A binder for this site on haloacid dehalogenase-like hydrolase domain-containing protein 3, from the grass family, has two kinds of chemistry to satisfy. A leucine-rich strand and a neighbouring helix offer nonpolar surface, while backbone groups, glycine-rich loops and charged side chains need polar partners if they lose their water.

Target sequence: SPAYGGLLLDAGGTLLQLAQPVAETYATLGRPYGVMKSEKYIMEGFKRAFSAPWPKTLRYQGDGRPFWKIVVAEATDCTNNNYFEEVYQYYAHGDAWRLPGGAYRTLRDLKDSGVKLAVVSNFDTRLRKLLKDLNVSHLV

Starting minibinder, 70 residues: MEEVRIYQIGDKRYLVILRTSDTIAVGTYNNLADILPEFAKKFSGFSIQVFDDEEEVFELIKELVLEFLR

Computed backbone of the complex, before any changes:
């Protein structure tokens, strides 16, 4: 009998791409809060914090705020809670993200061909809303 | 019958495709060293293709998924 197949597609970095560089966003949103670090400084801190060997229970659990609060603070040297929440909410909306070129058409074509699609993700709980904001939730 | 294919799709961007008997998993990584130790024992092939266009990456994904499910 034929094999019944499906596609498990990773979200962050594969289906969901950043609309703008993270350091630009952190710097722009940070100006009212006194963030004066260069985008280069911010990007270096972001990469260091994001790539650190964090416990999986912190990095991939819940709505992501505990992990991302640490990352934002490391990147910007700013621990203002209102700043963090503004950054967090920015990334909770589809405007912060984009689908790579060809992604929507590929998913639609695969679904129309009978391929079962699922998004498998260590993304936090904002994922479902982001997929709706980007008009792909009906394909998954 | 597990198969792992790895494609370099940009500077420090690697598309990893894992095929099992009934599932295809696709993800990206930005460090080849994170990939090879985990997959070395099950590695069936490695390809390096550099893409200038994100649409080419997703067309590759579509072609491979349809090939694997035939």
């Amino acid at each position: 009998s034929p094999a019944y197949g499906g596609l498990l597609l990773d979200a962050g970095g594969t289906l969901l791409q950043l609309a703008q560089p993270v350091a630009e966003t952190y710097a722009t949103l940070g100006r009212p809060y006194g963030v004066m670090k260069s985008e280069k400084y911010i990007m270096e801190g972001f990469k260091r914090a994001f790539s650190a060997p964090w416990p999986k229970t912190l990095r991939y659990q819940g709505d992501g705020r505990p992990f991302w609060k640490i990352v934002v603070a490391e990147a910007t040297d700013c621990t203002n809670n209102n700043y963090f929440e503004e950054v967090y909410q920015y990334y909770a909306h589809g405007d912060a993200w984009r689908l790579p070129g060809g992604a929507y058409r590929t998913l639609r074509d695969l679904k129309d061909s009978g391929v079962k699609l699922a998004v498998v993700s260590n993304f936090d709980t904002r994922l479902r809303k982001l997929l709706k904001d980007l008009n792909v939730s009906h394909l998954v | 019958m597990e198969e792992v294919r790895i494609y370099q799709i940009g500077d420090k961007r690697y598309l990893v495709i894992l095929r099992t008997s009934d599932t295809i998993a696709v993800g990206t990584y930005n460090n080849l060293a994170d990939i090879l130790p985990e997959f070395a024992k099950k590695f069936s092939g490695f390809s390096i293709q550099v893409f200038d266009d994100e649409e080419e990456v997703f067309e590759l994904i579509k072609e491979l998924v349809l090939e694997f499910l035939r």

All structures and binding outcomes here are computed, and none is measured. At the start, the binder's third strand pairs with target residues Gly6 to Asp10, and its second helix lies along the target's Pro100 loop and the helix that follows. Each variant edits the reference, the best binder so far, and is compared with it.

## Variant 1

Valine goes in place of Ile24, which touches target Leu7, and aspartate in place of Glu54, which pairs with target Arg98. The edits seem not to matter for predicted binding, and neither is kept. Both shorter side chains retain those partners, probably because their chemistry is unchanged.

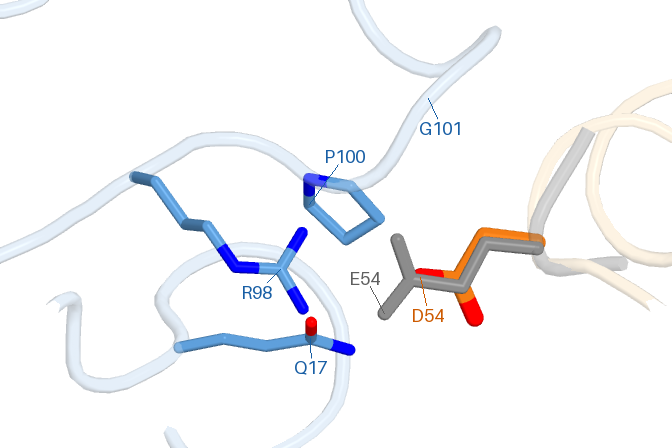
Aspartate (orange) in place of Glu54 (gray), with target Arg98, Pro100 and Gly101 (blue). Only one of the repeated predictions is pictured each time, with dashes for its possible hydrogen bonds; the text follows the consensus of the predictions, so the two can differ.

## Variant 2

Leucine goes in place of Glu54 and lysine in place of Glu55, removing two helix acids beside target Arg98, Gly101 and Gly102. The predicted consequence for complex formation is a loss. No reliable pose emerges, but trading a salt bridge for nearby positive charge may be unfavorable.

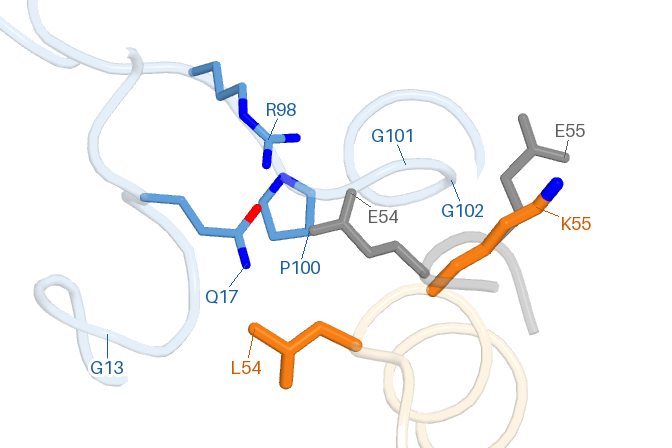
Leucine in place of Glu54 and lysine in place of Glu55, with target Arg98 and Gly101.

## Variant 3

Isoleucine goes in place of both Val26, against target Leu7 and Leu9, and Phe58, against target Pro100, Gly102, Ala103 and Thr106. The swap is expected to leave a much weaker binder. Its placement is uncertain, though branched isoleucine may substitute poorly for a flat ring.

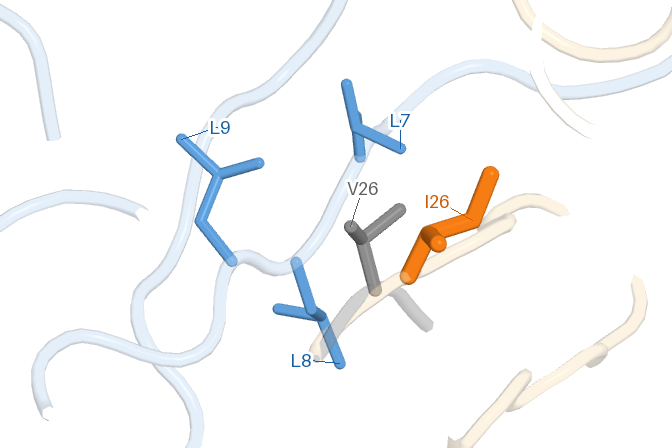
Isoleucine in place of Val26, with target Leu7, Leu8 and Leu9.

## Variant 4

The helix takes valine in place of Glu55, asparagine in place of Val65 and methionine in place of Leu69. The outer two positions meet target glycines, while Val65 touches target Leu7, Leu110 and Val115. The edits seem to hurt predicted binding. No dependable structure results; a polar amide in that nonpolar cluster is one possible cause.

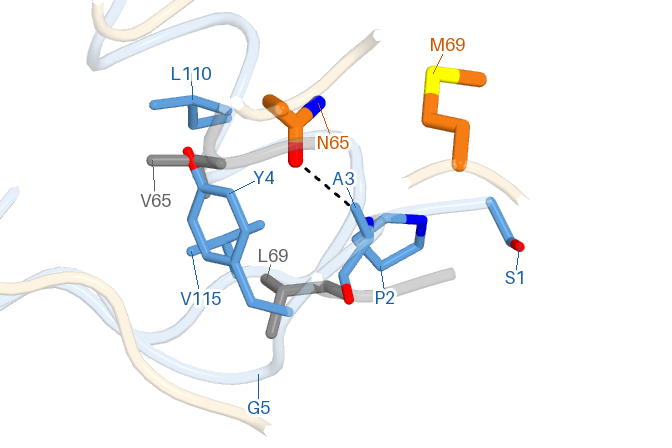
Asparagine in place of Val65 and methionine in place of Leu69, with target Gly5, Leu110 and Val115.

## Variant 5

Lysine goes in place of Arg13 and glutamate in place of Asp22, which hydrogen-bond to target Gly13 and Gly6 respectively. Modelled complex formation shows little difference. Lysine only grazes the target, suggesting that arginine's bond is dispensable, and glutamate keeps the main-chain bond.

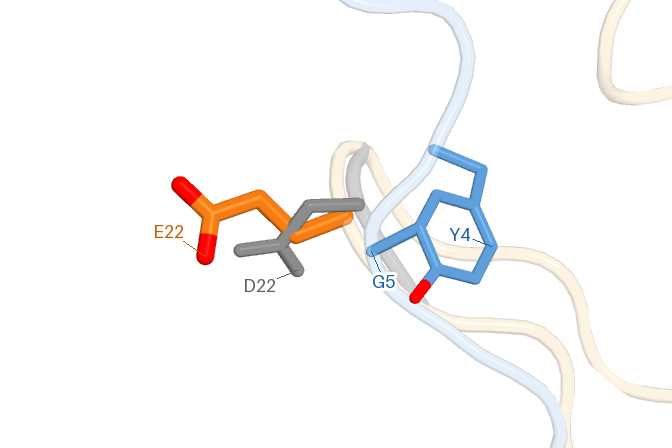
Glutamate in place of Asp22, with target Tyr4 and Gly5.

## Variant 6

This variant has lysine in place of Arg13, glycine in place of Ala25, which skims target Leu8, and tyrosine in place of Phe58, beside target Pro100. The swap is predicted to leave an about equally good binder. Tyrosine preserves the ring contacts and bonds to the backbone of target Thr14, perhaps only repaying the cost of dehydrating its hydroxyl.

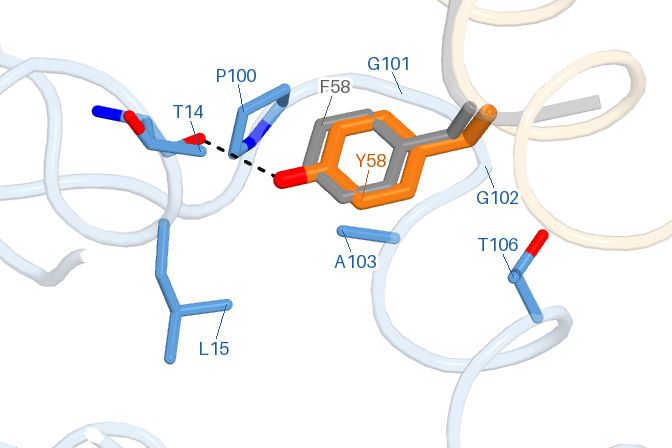
Tyrosine in place of Phe58, with target Thr14, Pro100 and Thr106.

## Variant 7

Isoleucine goes in place of Thr23, against target Leu8, and tryptophan in place of Phe58, against the target's Pro100 loop and Thr106. The pair seems to help predicted binding and enters the reference. Ile23 also reaches target Tyr4, and Trp58 reaches target Leu9 and Thr14. Added burial from either or both may outweigh the polar bonds lost at binder Asp22 and Glu54, including the salt bridge.

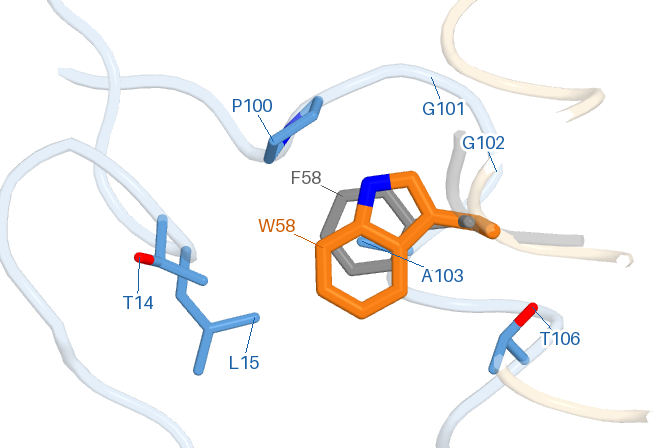
Tryptophan in place of Phe58, with target Thr14, Ala103 and Thr106.

## Variant 8

Valine goes in place of Leu18, which has no steady target partner, aspartate in place of Glu54, beside target Pro100, and leucine in place of Lys62, which lies across target Thr106 and Leu110 and pairs with Asp109. The computed consequence is a large loss of binding. The pose is unresolved, but leucine cannot form lysine's salt bridge, a plausible cost.

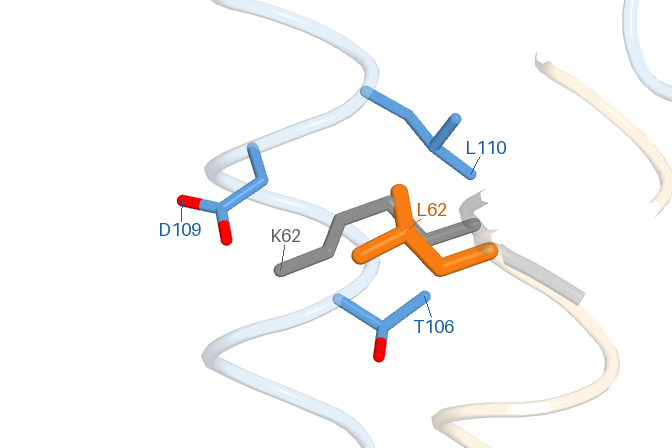
Leucine in place of Lys62, with target Thr106, Asp109 and Leu110.

## Variant 9

Lysine goes in place of both Asp22 and Ala25, which brush target Gly6 and Leu8 respectively, and alanine in place of Glu55, against target Gly101 and Gly102. The swap is expected to give a stronger binder, and all three edits carry forward. Lys22 stays peripheral, Ala55 makes a backbone bond to target Gly101, and Lys25 rests on target Leu8. Its long methylene chain may cover leucine better than a methyl can, though no edit is isolated.

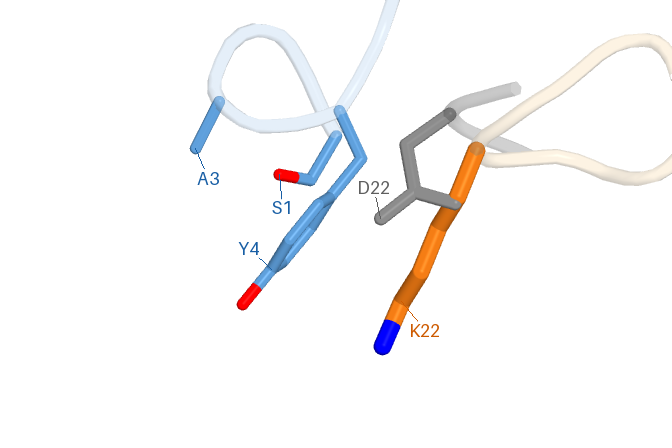
Lysine in place of Asp22, with target Ser1, Ala3 and Tyr4.

## Variant 10

Glycine goes in place of Ser21, a loop residue without steady target contact, and aspartate in place of Ala55, bonded to target Gly101. Predicted binding seems indifferent, so the reference stands. Asp55 adds a hydrogen bond to target Gly102, which may merely replace one to water.

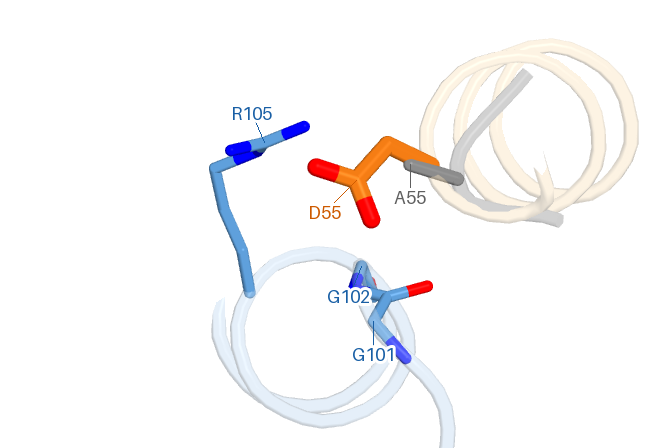
Aspartate in place of Ala55, with target Gly101, Gly102 and Arg105.

## Variant 11

Aspartate goes in place of Lys12, off the interface, leucine in place of Arg13, now bonded to target Gly13 and Thr14, and histidine in place of Ala55, at target Gly101. The predicted result for complex formation is a large loss. Without a trustworthy pose, lost hydrogen bonds and crowding at the target's glycines remain guesses.

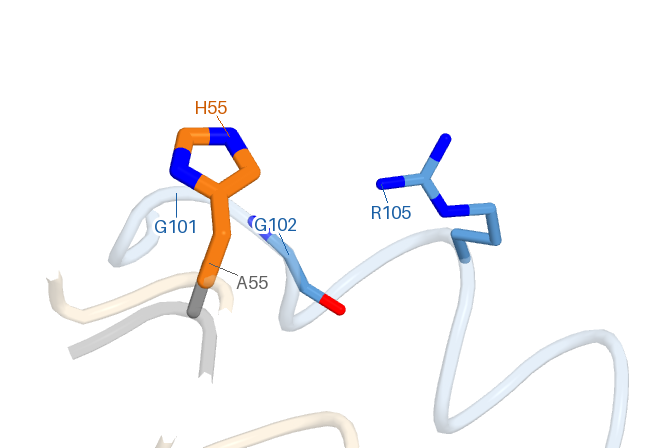
Histidine in place of Ala55, with target Gly101, Gly102 and Arg105.

## Variant 12

Glycine goes in place of the noncontacting Ser21, and leucine in place of Val26, against target Leu9. The swap is predicted to strengthen the binder, and both edits are kept. Leu26 preserves the strand pairing and spans target Leu9 and Thr14. That reach is the likelier cause, since Gly21 makes no steady contact and brings no evident benefit in variant 10.

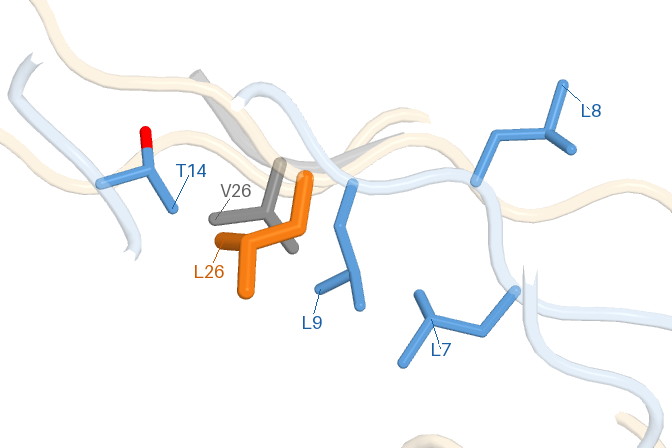
Leucine in place of Val26, with target Leu9 and Thr14.

## Variant 13

Valine returns in place of Leu26, with lysine in place of Gly27, which skims target Asp10 and Thr14, and tyrosine in place of Phe68, off the interface. The edits seem to hurt modelled binding. Lys27 meets target Asp10 without a salt bridge, and Val26 falls short of target Thr14, consistent with leucine's reach mattering.

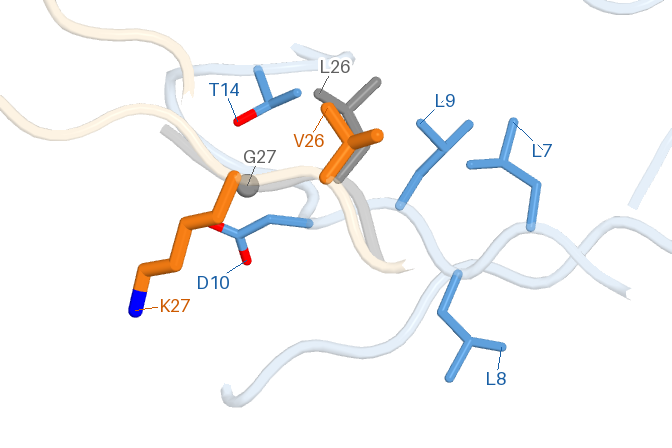
Valine in place of Leu26 and lysine in place of Gly27, with target Leu9, Asp10 and Thr14.

## Variant 14

Asparagine goes in place of Ile24, on target Leu7, and arginine in place of Lys62, paired with target Asp109. The computed effect on complex formation is a loss. Asn24 adds a bond to target Gly6, but Arg62 forms no salt bridge, and binder Val65 and Leu69 lose packing. The missing ion pair or a disturbed nonpolar cluster could be responsible.

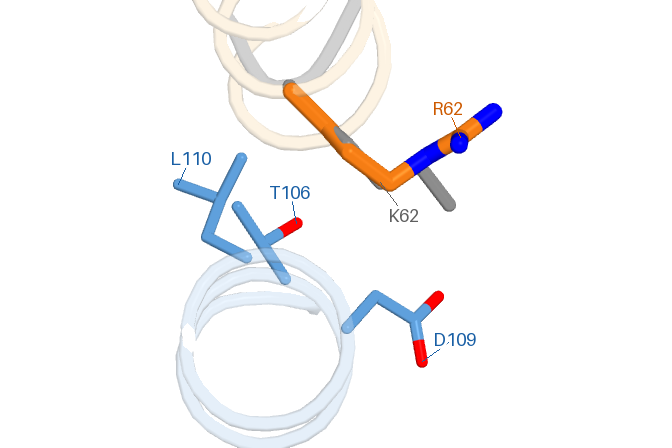
Arginine in place of Lys62, with target Thr106, Asp109 and Leu110.

## Variant 15

Alanine goes in place of Leu26, on target Leu9 and Thr14, arginine in place of Glu54, on target Pro100, and isoleucine in place of Leu69, on target Gly5, Gly6 and Val115. The swap is expected to leave a far weaker binder. Ala26 keeps only backbone bonds, Arg54 disengages and Ile69 retains only target Gly5. Strand pairing apparently cannot compensate for so much lost packing.

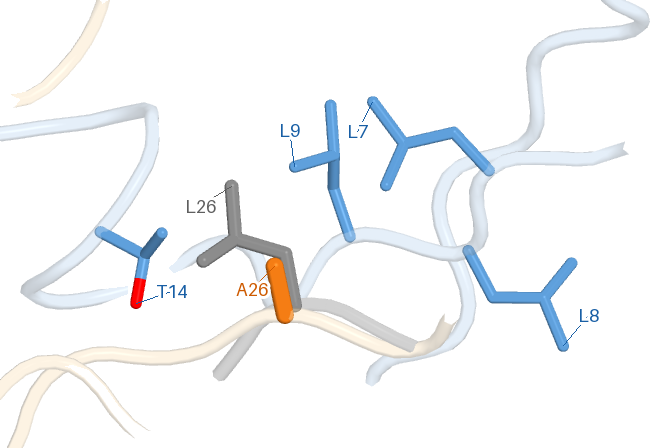
Alanine in place of Leu26, with target Leu9 and Thr14.

## Variant 16

Arginine goes in place of Lys22, now backbone-bonded to target Gly6, and asparagine in place of Glu59, which grazes target Arg105 and Thr106. The pair seems to harm predicted binding. Arg22 gains bonds to target Ser1 and Ala3, but binder Leu26, Thr28 and Leu69 each lose packing, which may matter more.

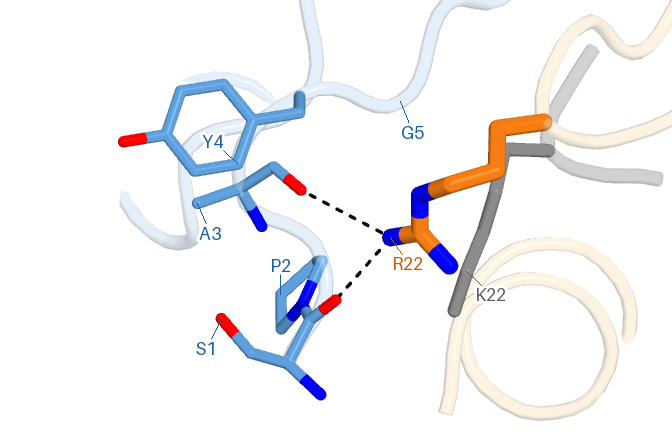
Arginine in place of Lys22, with target Ser1 and Ala3.

## Variant 17

Phenylalanine returns in place of Trp58, which spans target Thr14, Pro100 and Thr106, and isoleucine goes in place of Glu59, near target Arg105. For complex formation, the prediction is a loss. The smaller ring misses target Thr14, a plausible cause, even though binder Glu54 regains its salt bridge.

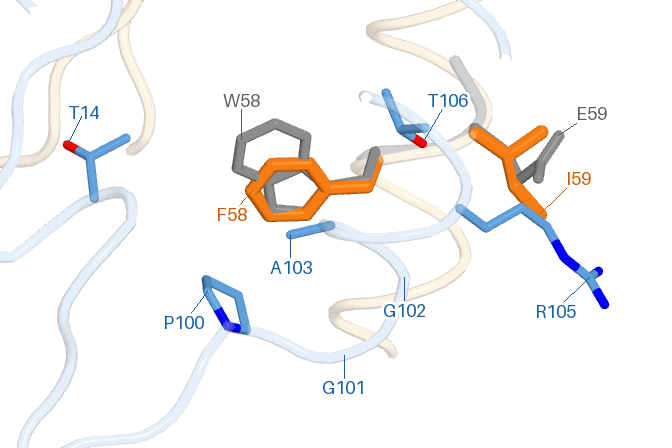
Phenylalanine in place of Trp58 and isoleucine in place of Glu59, with target Thr14, Arg105 and Thr106.

## Variant 18

Asparagine goes in place of Lys22 and glutamate in place of Ala55, backbone-bonded to target Gly6 and Gly101 respectively. The swap leaves a binder predicted to be about as good, and is not kept. Asn22 retains its bond while Glu55 trades its own for packing, suggesting that both positions are fairly tolerant.

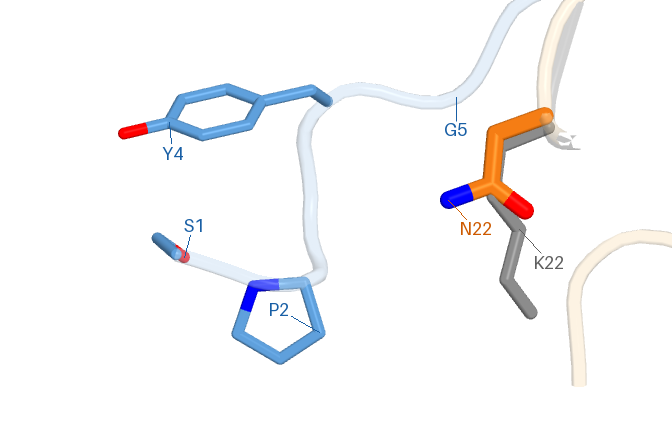
Asparagine in place of Lys22, with target Tyr4 and Gly5.

## Variant 19

Tyrosine goes in place of Arg13, isoleucine in place of Trp58 and histidine in place of Lys62, whose target partners include Gly13, Thr14 and Asp109 respectively. The edits seem to hurt predicted binding severely. No convincing pose results, but variants 3 and 8 also fare badly without the ring or the lysine, making both suspects.

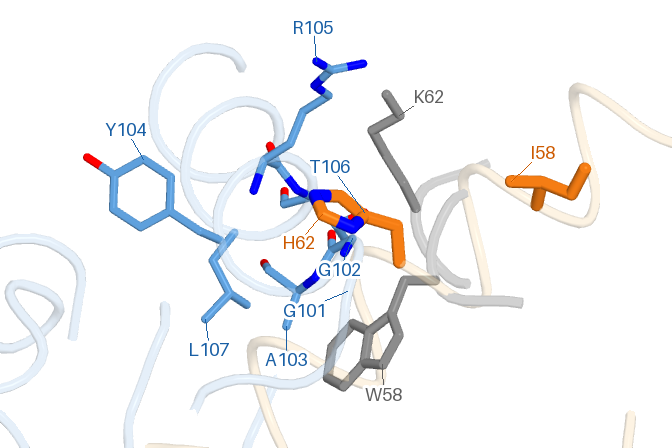
Isoleucine in place of Trp58 and histidine in place of Lys62, laid onto the reference pose, with target Gly102, Ala103 and Thr106.

## What the target wants

The best design is variant 12, predicted to bind far better than the start. It carries Gly21, Lys22, Ile23, Lys25, Leu26, Ala55 and Trp58.

Final sequence: MEEVRIYQIGDKRYLVILRTGKIIKLGTYNNLADILPEFAKKFSGFSIQVFDDEAEVWELIKELVLEFLR

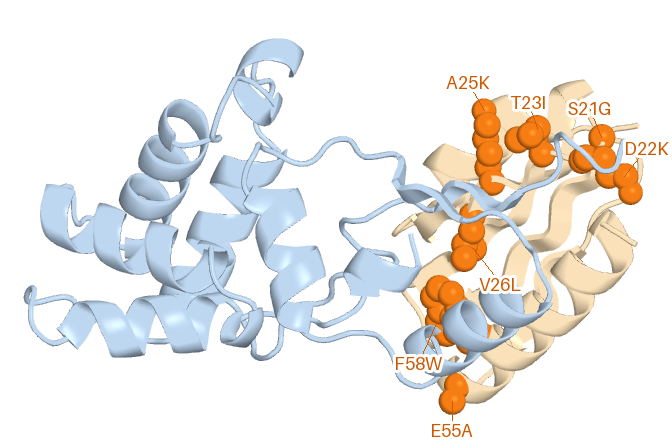
The final complex, with the target pale blue, the binder pale orange and side chains that differ from the start as orange spheres.

The predictions favor a binder strand that pairs with target Gly6, Leu8 and Asp10 and covers the target's leucines with hydrocarbon, here from Ile23, Ile24, Lys25 and Leu26. Target Thr14 appears worth reaching, and binder Leu26, Thr28 and Trp58 all meet it. On the binder helix, they favor an aromatic ring at 58, preferably tryptophan, lysine at 62 for target Asp109, and nonpolar residues at 65, 66 and 69 around target Leu110 and Val115.

Binder positions 22 and 55 accept several side chains, and extra hydrogen bonds at the rim show no clear predicted benefit. Because the edits come in groups, the cautions are inferences: avoid shrinking Leu26, putting isoleucine at 58, replacing Lys62, or placing polar side chains at 24 and 65.